A leucine at the end of a helix, with a phenylalanine as its neighbour, marks this binding site on phosphopantetheine adenylyltransferase from Actinomycetota, an enzyme of coenzyme A biosynthesis.

Target sequence: MSKIAIYPGSFDPLTLGHLSVLGRGSSLFDRVILAVVHNPSKKPFFNQDKRLQAAMTAVQEAGLANVEVVAVDHGLLVDAATKLGATAIIKGFRNSADIDYELPMAEVNRDLGGIETVFMPAAIQHGFVSSSLVRQVFELGGDVSGYVPESVLKMMQEEKR

Starting minibinder, 63 residues: SRRSRRYFAENLAGIIIFLGGEYYTLEKLAEMDEDDLRRLFSRVFSEETVEEMLEVIRERRRQ

Co-folded model of the target and the binder:
Amino acid sequence: MSKIAIYPGSFDPLTLGHLSVLGRGSSLFDRVILAVVHNPSKKPFFNQDKRLQAAMTAVQEAGLANVEVVAVDHGLLVDAATKLGATAIIKGFRNSADIDYELPMAEVNRDLGGIETVFMPAAIQHGFVSSSLVRQVFELGGDVSGYVPESVLKMMQEEKR
Amino acid sequence: SRRSRRYFAENLAGIIIFLGGEYYTLEKLAEMDEDDLRRLFSRVFSEETVEEMLEVIRERRRQ
Repeated sequence: MSKIAIYPGSFDPLTLGHLSVLGRGSSLFDRVILAVVHNPSKKPFFNQDKRLQAAMTAVQEAGLANVEVVAVDHGLLVDAATKLGATAIIKGFRNSADIDYELPMAEVNRDLGGIETVFMPAAIQHGFVSSSLVRQVFELGGDVSGYVPESVLKMMQEEKR
Repeated sequence: SRRSRRYFAENLAGIIIFLGGEYYTLEKLAEMDEDDLRRLFSRVFSEETVEEMLEVIRERRRQ
């Protein structure tokens, strides 16, 4: 039976760490849904449409043929996952604190929707950089080309222009 | 292929499965009976993927 995983995140912006986790997921599941969720930040870098565009382009650039990018604007993740046929959630992590932070939600998602969570690290060279750090460095004029896909970098540069 | 299996094994490394209030790292999974592993993995992965994961775990046990 085909298994579909959902990988939720704000992806503002999508980073090479995210793409690394997504690549791991795409090798372990028949399909992966990259779910671009509502960004609760008061000052997002990209609006929802641009986050979707960036994610779609990055997935195509990486050649991940079994990945579909969708928007999840509001509501429970488990409801979106059920509608899309996903039975597992992928979450990335950098350290044990990330897992401890995510653990209560993983239990709630299992209880509410019967959906298991699989935590996957990014490749070591990409695992230390968050979207928040990327945004901060970029806004200060720093070079973030080593932390984001090339297409995402171009979109960030256009957005700041 | 052998190259595909190596790539697959690398992508399996560091996975943590959360089930029934328990963490299951690859290290912990490698200590479990294969029948228990199949039951656990089948909740998340397809049968084909589960058999590939079991082969990776068997290879690790031989090392």

That leucine is the target's L28. The binder's F8 and F45 rest against it, while binder V44 and F45 meet the adjacent target F29. Binder I16 and F18 pair backbone to backbone with target strand residues F119 and T117, and the binder's first helix lies against target R24 and S27.

All structures and binding effects described here come from computer prediction, not from laboratory measurement. Each candidate is made from the running best, initially the starting design, and compared with it.

Does binding to the target get worse or better with N11W?

Result: Worse, the prediction says. N11, in the binder's first helix, touches target R24 and hydrogen bonds to S27. With tryptophan there, the binder has no reliable placement. The large ring probably cannot reproduce the small amide's polar fit, and the starting design stays.

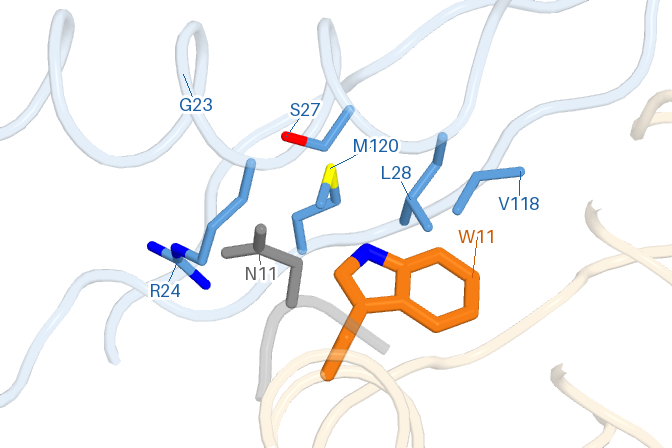
N11W is shown near target R24, S27 and L28, with the old side chain gray, the new one orange and target residues blue. Only one of the repeated predictions is pictured each time, with dashes for its possible hydrogen bonds; some don't hold up in repeat predictions, and the text doesn't count them.

Is F8M/G20L/V44L predicted to improve on the running best?

Result: No, it is a large step backward. Beforehand, binder F8 lies against target L28, loop residue G20 grazes R110, and V44 sits against F29, E116 and V118. The candidate yields no trustworthy complex. Reshaping these nonpolar contacts may spoil the fit, but no single edit can be blamed.

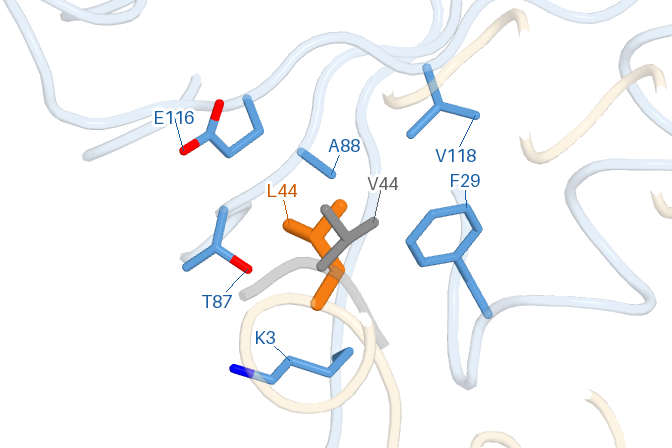
V44L is overlaid on the earlier pose, beside target F29, E116 and V118.

How does V44S change binding to the target?

Result: It severely erodes predicted binding. From the binder's third helix, valine covers target F29, E116 and V118; with serine, the binding mode becomes uncertain. A small hydroxyl side chain is presumably a poor substitute for branched hydrocarbon on this largely greasy patch.

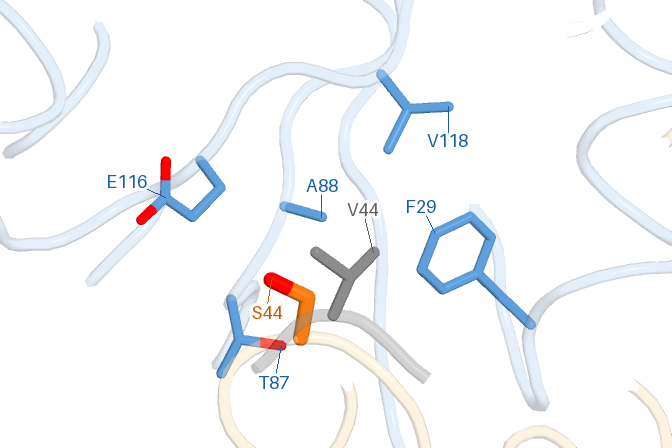
V44S faces target F29, A88, E116 and V118.

Is F45P tolerated without loss of predicted affinity?

Result: No, much of the predicted affinity is lost. F45, in the loop after the binder's third helix, lays its ring on target L28 and F29. Proline removes that ring and restricts the backbone, and either change could explain why no dependable pose emerges.

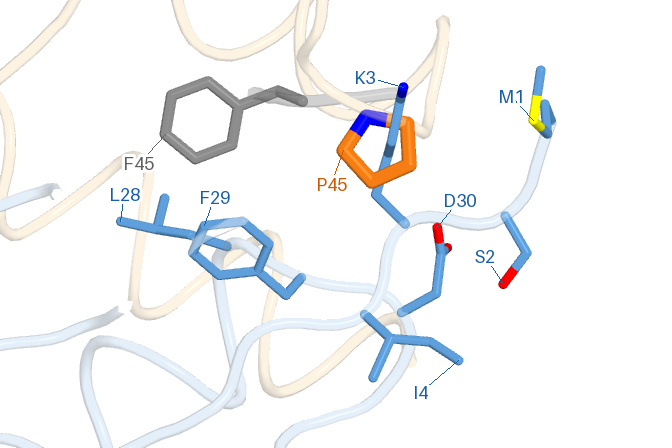
F45P is overlaid on the earlier pose, near target L28, F29 and D30.

Does binding get worse or better with T49F?

Result: Most likely neither, according to the model. T49, in the binder's fourth helix, only brushes target L28, whereas phenylalanine settles against it. Binder S46 gains hydrogen bonding to the L28 backbone and F45 reaches target V118, but the first helix gives up contacts with target R24 and S27. Gains and losses appear to cancel, and the edit is not kept.

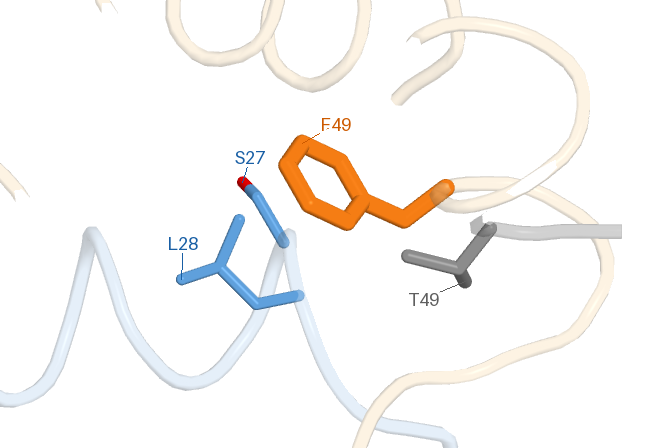
T49F sits beside target S27 and L28.

Is A13V/R43K/T49L predicted to be an improvement on the running best?

Result: No, a step backward. In the running best, binder A13 hydrogen bonds through its backbone to target R24, R43 forms a salt bridge with E116, and T49 skims L28. The candidate cannot be placed with confidence. Lysine keeps the charge but lacks arginine's reach, which might matter, although the edits are not tested separately.

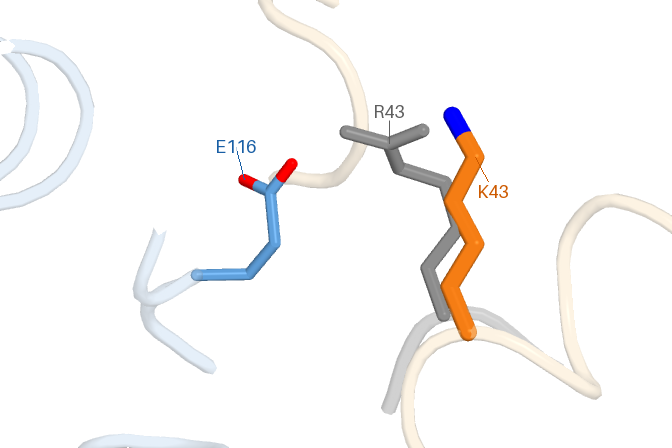
R43K is drawn with target E116.

What does I16E/F45Y/T49K do to binding?

Result: It sharply weakens modelled binding. Binder I16 normally leans on target F93, F45 covers L28 and F29, and T49 lies at the edge of L28. No credible pose remains. Each edit brings a charge or hydroxyl to a nonpolar surface, a plausible shared cost that cannot be divided among them.

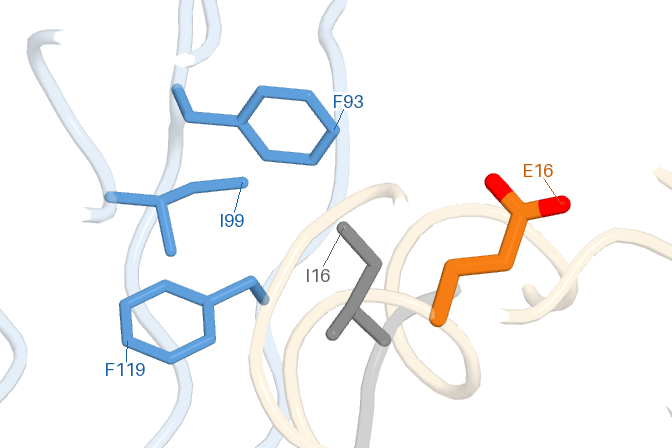
I16E is overlaid on the earlier pose, near target F93, I99 and F119.

Can the binder take M53R without losing predicted affinity?

Result: No, predicted affinity falls steeply. M53, in the binder's fourth helix, makes only glancing contact with target L28, so direct contacts hardly explain why the complex becomes uncertain. Methionine may support the binder's own core, where a charged arginine would be hard to accommodate.

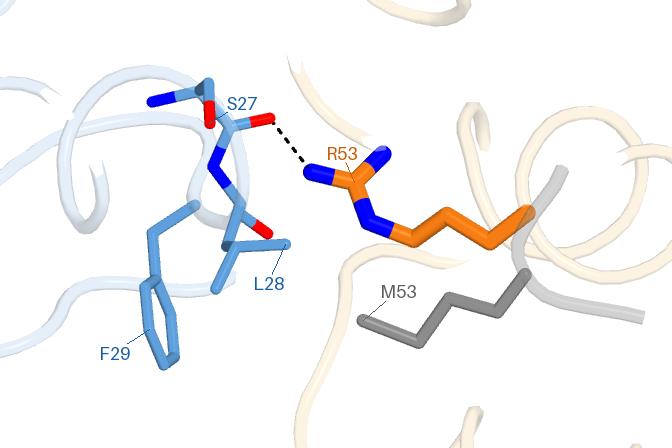
M53R appears with target S27, L28 and F29.

Is binding worse or better with V44A?

Result: Worse, by prediction. Alanine remains nonpolar but lacks the branches that valine presents to target F29, E116 and V118, and no reliable pose is found. Together with the serine result, this suggests that size matters here as well as hydrophobicity. The starting design is still the running best.

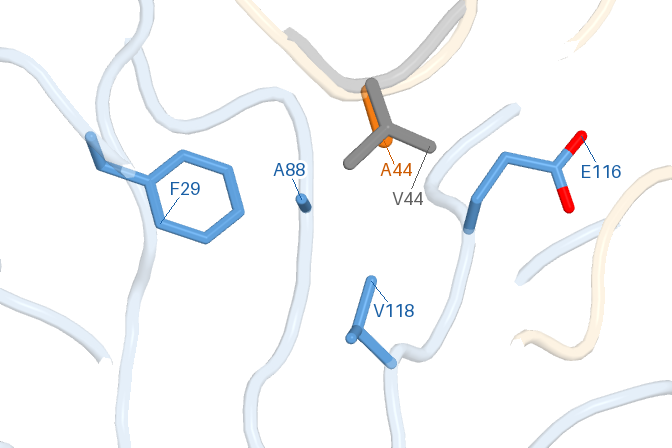
V44A lies opposite target F29, E116 and V118.

Is L19I predicted to improve on the running best?

Result: Yes, an improvement. In the binder's first strand, leucine only grazes target R110 and E116, while isoleucine rests against E116. Branching close to the backbone also suits a strand, and may steady the segment that pairs with the target. Binder Y7 loses its packing with target S27, and Y23 its contacts with I99 and D100, yet L19I is carried forward.

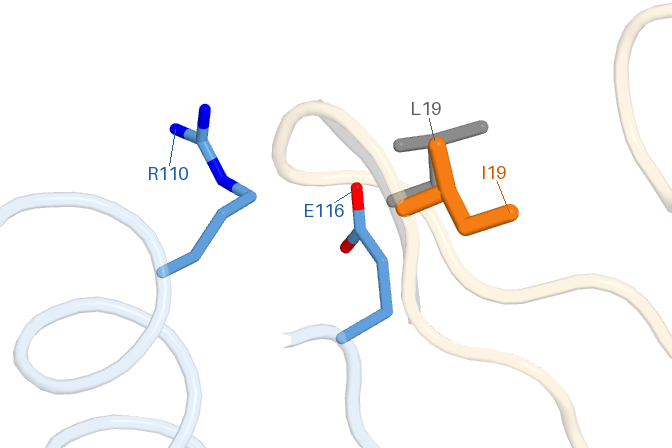
L19I is shown with target R110 and E116.

How does V44A change binding now that I19 is in place?

Result: It greatly erodes predicted binding. In this running best, binder V44 touches target F29 and E116, and trimming it again leaves the binder without a dependable placement. Binder I19 also meets E116, but apparently cannot make up for the missing valine.

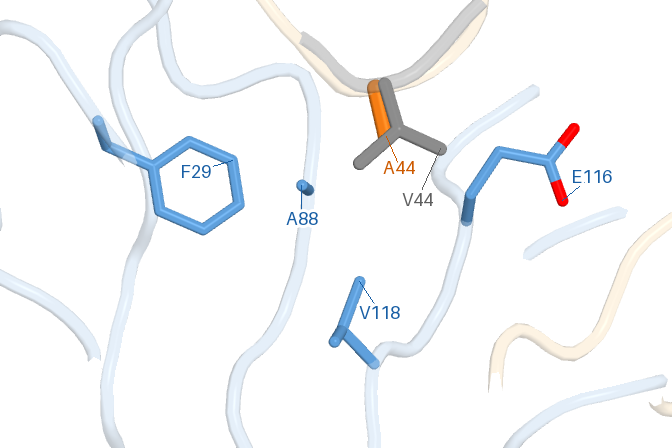
V44A is drawn among target F29, A88, E116 and V118.

Is Y7N/N11Q/I16F tolerated without loss of predicted affinity?

Result: No, the predicted loss is large. Binder position 7 goes from marginal contact to no steady contact. Q11 still touches target R24 and S27 but lacks the hydrogen bond to S27. F16 keeps the backbone pairing and the contact with target F93, while its side chain trades F119 for I99. Binder R3 and Y23 gain contacts, to no avail. The missing hydrogen bond or the bulkier strand residue could be responsible, but neither is isolated.

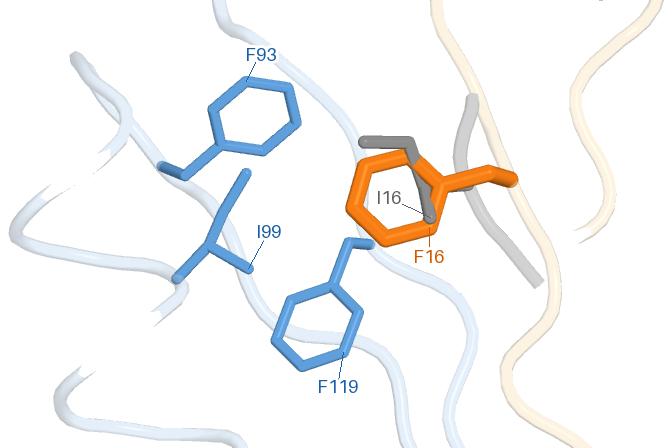
I16F sits near target F93, I99 and F119.

Does binding to the target get worse or better with Y23L?

Result: Better, the model predicts. Tyrosine, in the binder's second strand, has no steady hold on the target in the running best. Leucine nestles against target I99, L103 and F119, a nonpolar cluster that probably suits a compact aliphatic group. Binder I15 also gains contact with target V118 and M120, and F18 with T117. Y23L joins L19I in the running best.

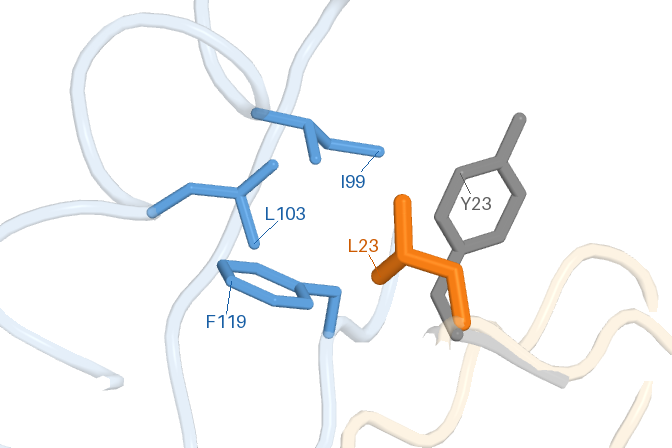
Y23L faces target I99, L103 and F119.

Is N11E/I19G/V44A predicted to be an improvement on the running best?

Result: No, a long step backward. The edits replace the binder amide that hydrogen bonds to target S27, remove the isoleucine resting on E116, and shorten the valine against F29 and E116. No trustworthy pose results. V44A is harmful alone and probably contributes, while glycine may additionally loosen the strand.

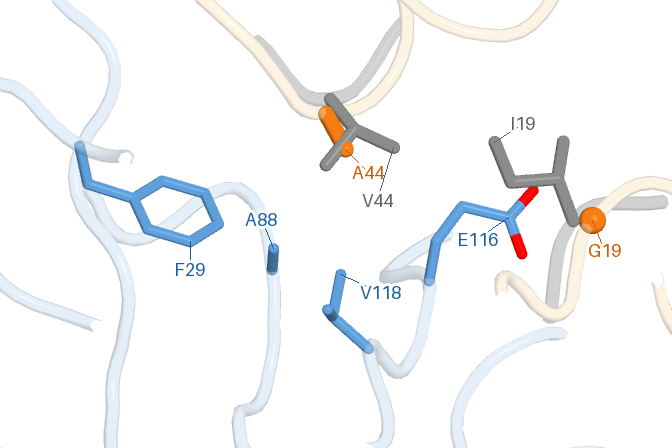
V44A and I19G are shown with target F29, E116 and V118.

How does Y7D/L12V/F18Y change binding?

Result: It boosts predicted binding. In the binder's first strand, Y18 keeps the backbone pairing with target T117 and the packing against L103 and A106. It no longer lies against F119, but touches and hydrogen bonds to target E107. In the first helix, V12 meets target L28 as leucine does, and position 7 has no steady contact either way. Binder N11 and F45 gain contacts, while S42 loses a hydrogen bond to target K3. A hydroxyl reaching a carboxylate is an appealing explanation, but the credit belongs to the set, and all three edits are carried forward.

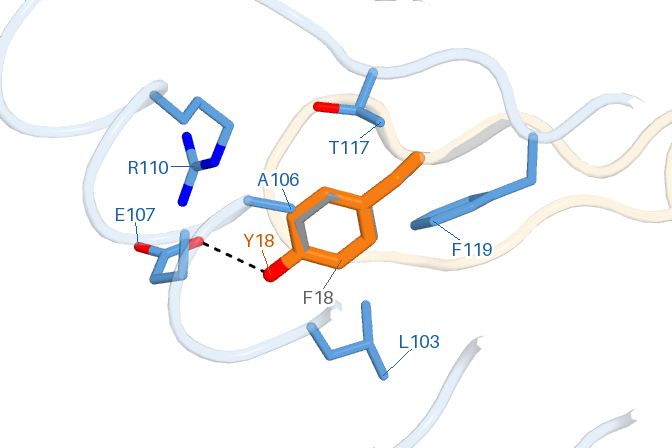
F18Y lies among target L103, A106, E107 and T117.

Can the binder take R3E/F8V/G14K without losing predicted affinity?

Result: No, predicted affinity drops sharply. Binder E3 loses arginine's hydrogen bond to the backbone of target S27, and V8 scarcely reaches L28. In the loop, K14 touches target P121 but brings a positive charge close to R24. Binder E10 and N11 also lose their backbone hydrogen bonds to R24. Repulsion and thinner packing may together unseat the first helix.

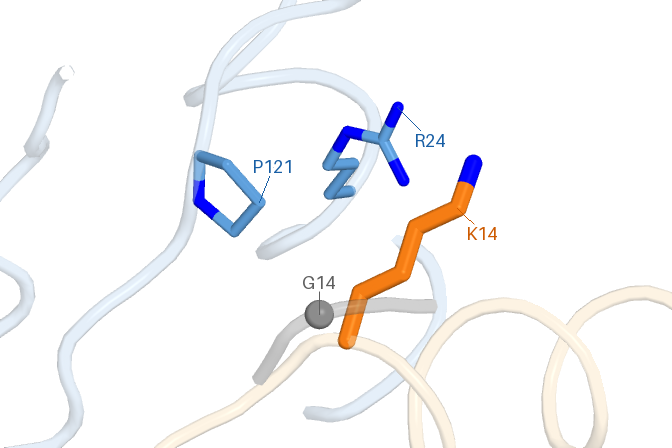
G14K appears beside target R24 and P121.

Is binding worse or better with R2N?

Result: Most likely neither, as modelled. Neither arginine nor asparagine holds a steady target contact from this loop at the binder's amino terminus, which fits the lack of effect. The running best keeps R2.

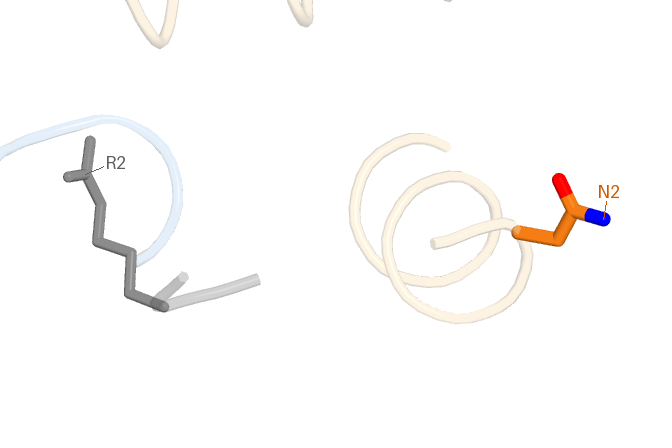
R2N is shown with the old binder overlaid on the new pose and no target residue close enough to draw.

Is I15Y/L23V/S46E predicted to improve on the running best?

Result: No, it is a major step backward. Beforehand, binder I15 fits against target V118 and M120, L23 meets I99, L103 and F119, and S46 brushes M1, K3 and D30. The candidate has no reliable placement. Tyrosine may crowd its site, valine may fall short, and glutamate may repel target D30, but these possibilities cannot be separated.

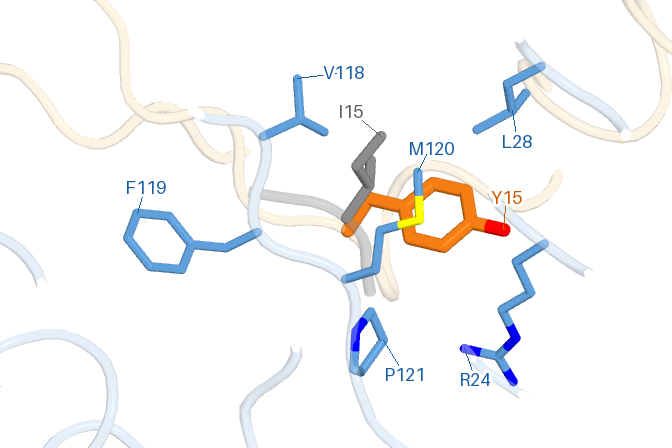
I15Y is drawn near target L28, V118 and M120.

What does L29F do to binding?

Result: It erodes predicted binding and is not kept. Position 29, in the binder's second helix, has no steady target contact with either side chain. Elsewhere, binder I17 and V44 gain target V118, and N11 shifts its packing from S27 to L28, while V12 loses L28 and A13 loses its hydrogen bond to R24. The effect seems indirect, perhaps arising from repacking within the binder.

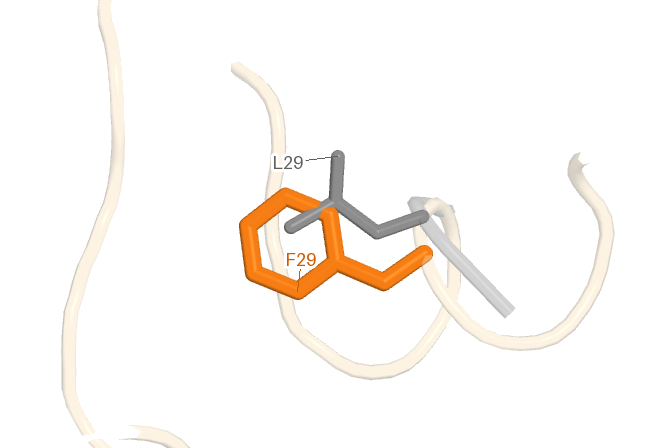
The binder's L29F is shown with no target residue close enough to draw.

The overall best is Y7D/L12V/F18Y/L19I/Y23L, which is predicted to bind far better than the starting design and has a confidently modelled interface.

Final sequence: SRRSRRDFAENVAGIIIYIGGELYTLEKLAEMDEDDLRRLFSRVFSEETVEEMLEVIRERRRQ

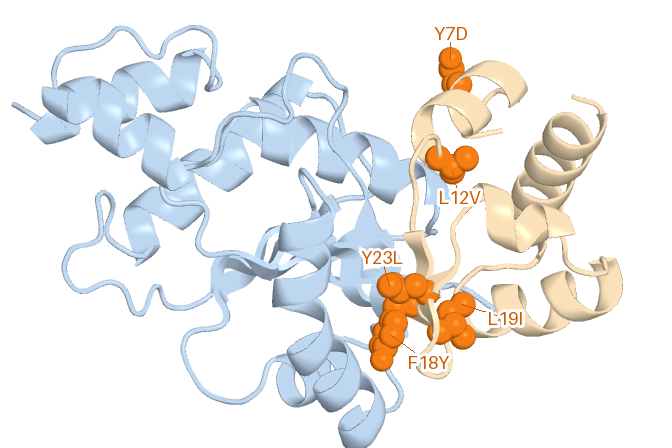
The final complex shows the target in pale blue and the binder in pale orange, with side chains that differ from the start as orange spheres.

The predictions favor a binder that pairs a strand with target T117 and F119 and surrounds that pairing with well-sized nonpolar side chains. Binder I15 covers target V118 and M120, I16 meets F93 and I99, and Y18 lies on L103 and A106 while hydrogen bonding to E107. Isoleucine at binder position 19 and leucine at 23 each have the support of a single edit.

Around target L28 and F29, the predictions favor valine at binder position 44 and phenylalanine at 45, and probably phenylalanine at 8, which is changed only alongside other edits. At the polar rim, they favor keeping the binder's small N11 amide at target S27, the backbone hydrogen bonds to R24 and, less certainly, binder R43 opposite E116.

They argue against a smaller or polar residue at binder position 44, proline at 45 and tryptophan at 11. Combined edits also cast doubt on charges over the nonpolar patches and on a positive charge beside target R24. Positions with little or no target contact need care too: the predictions prefer methionine to arginine at binder position 53, and leucine to phenylalanine at 29.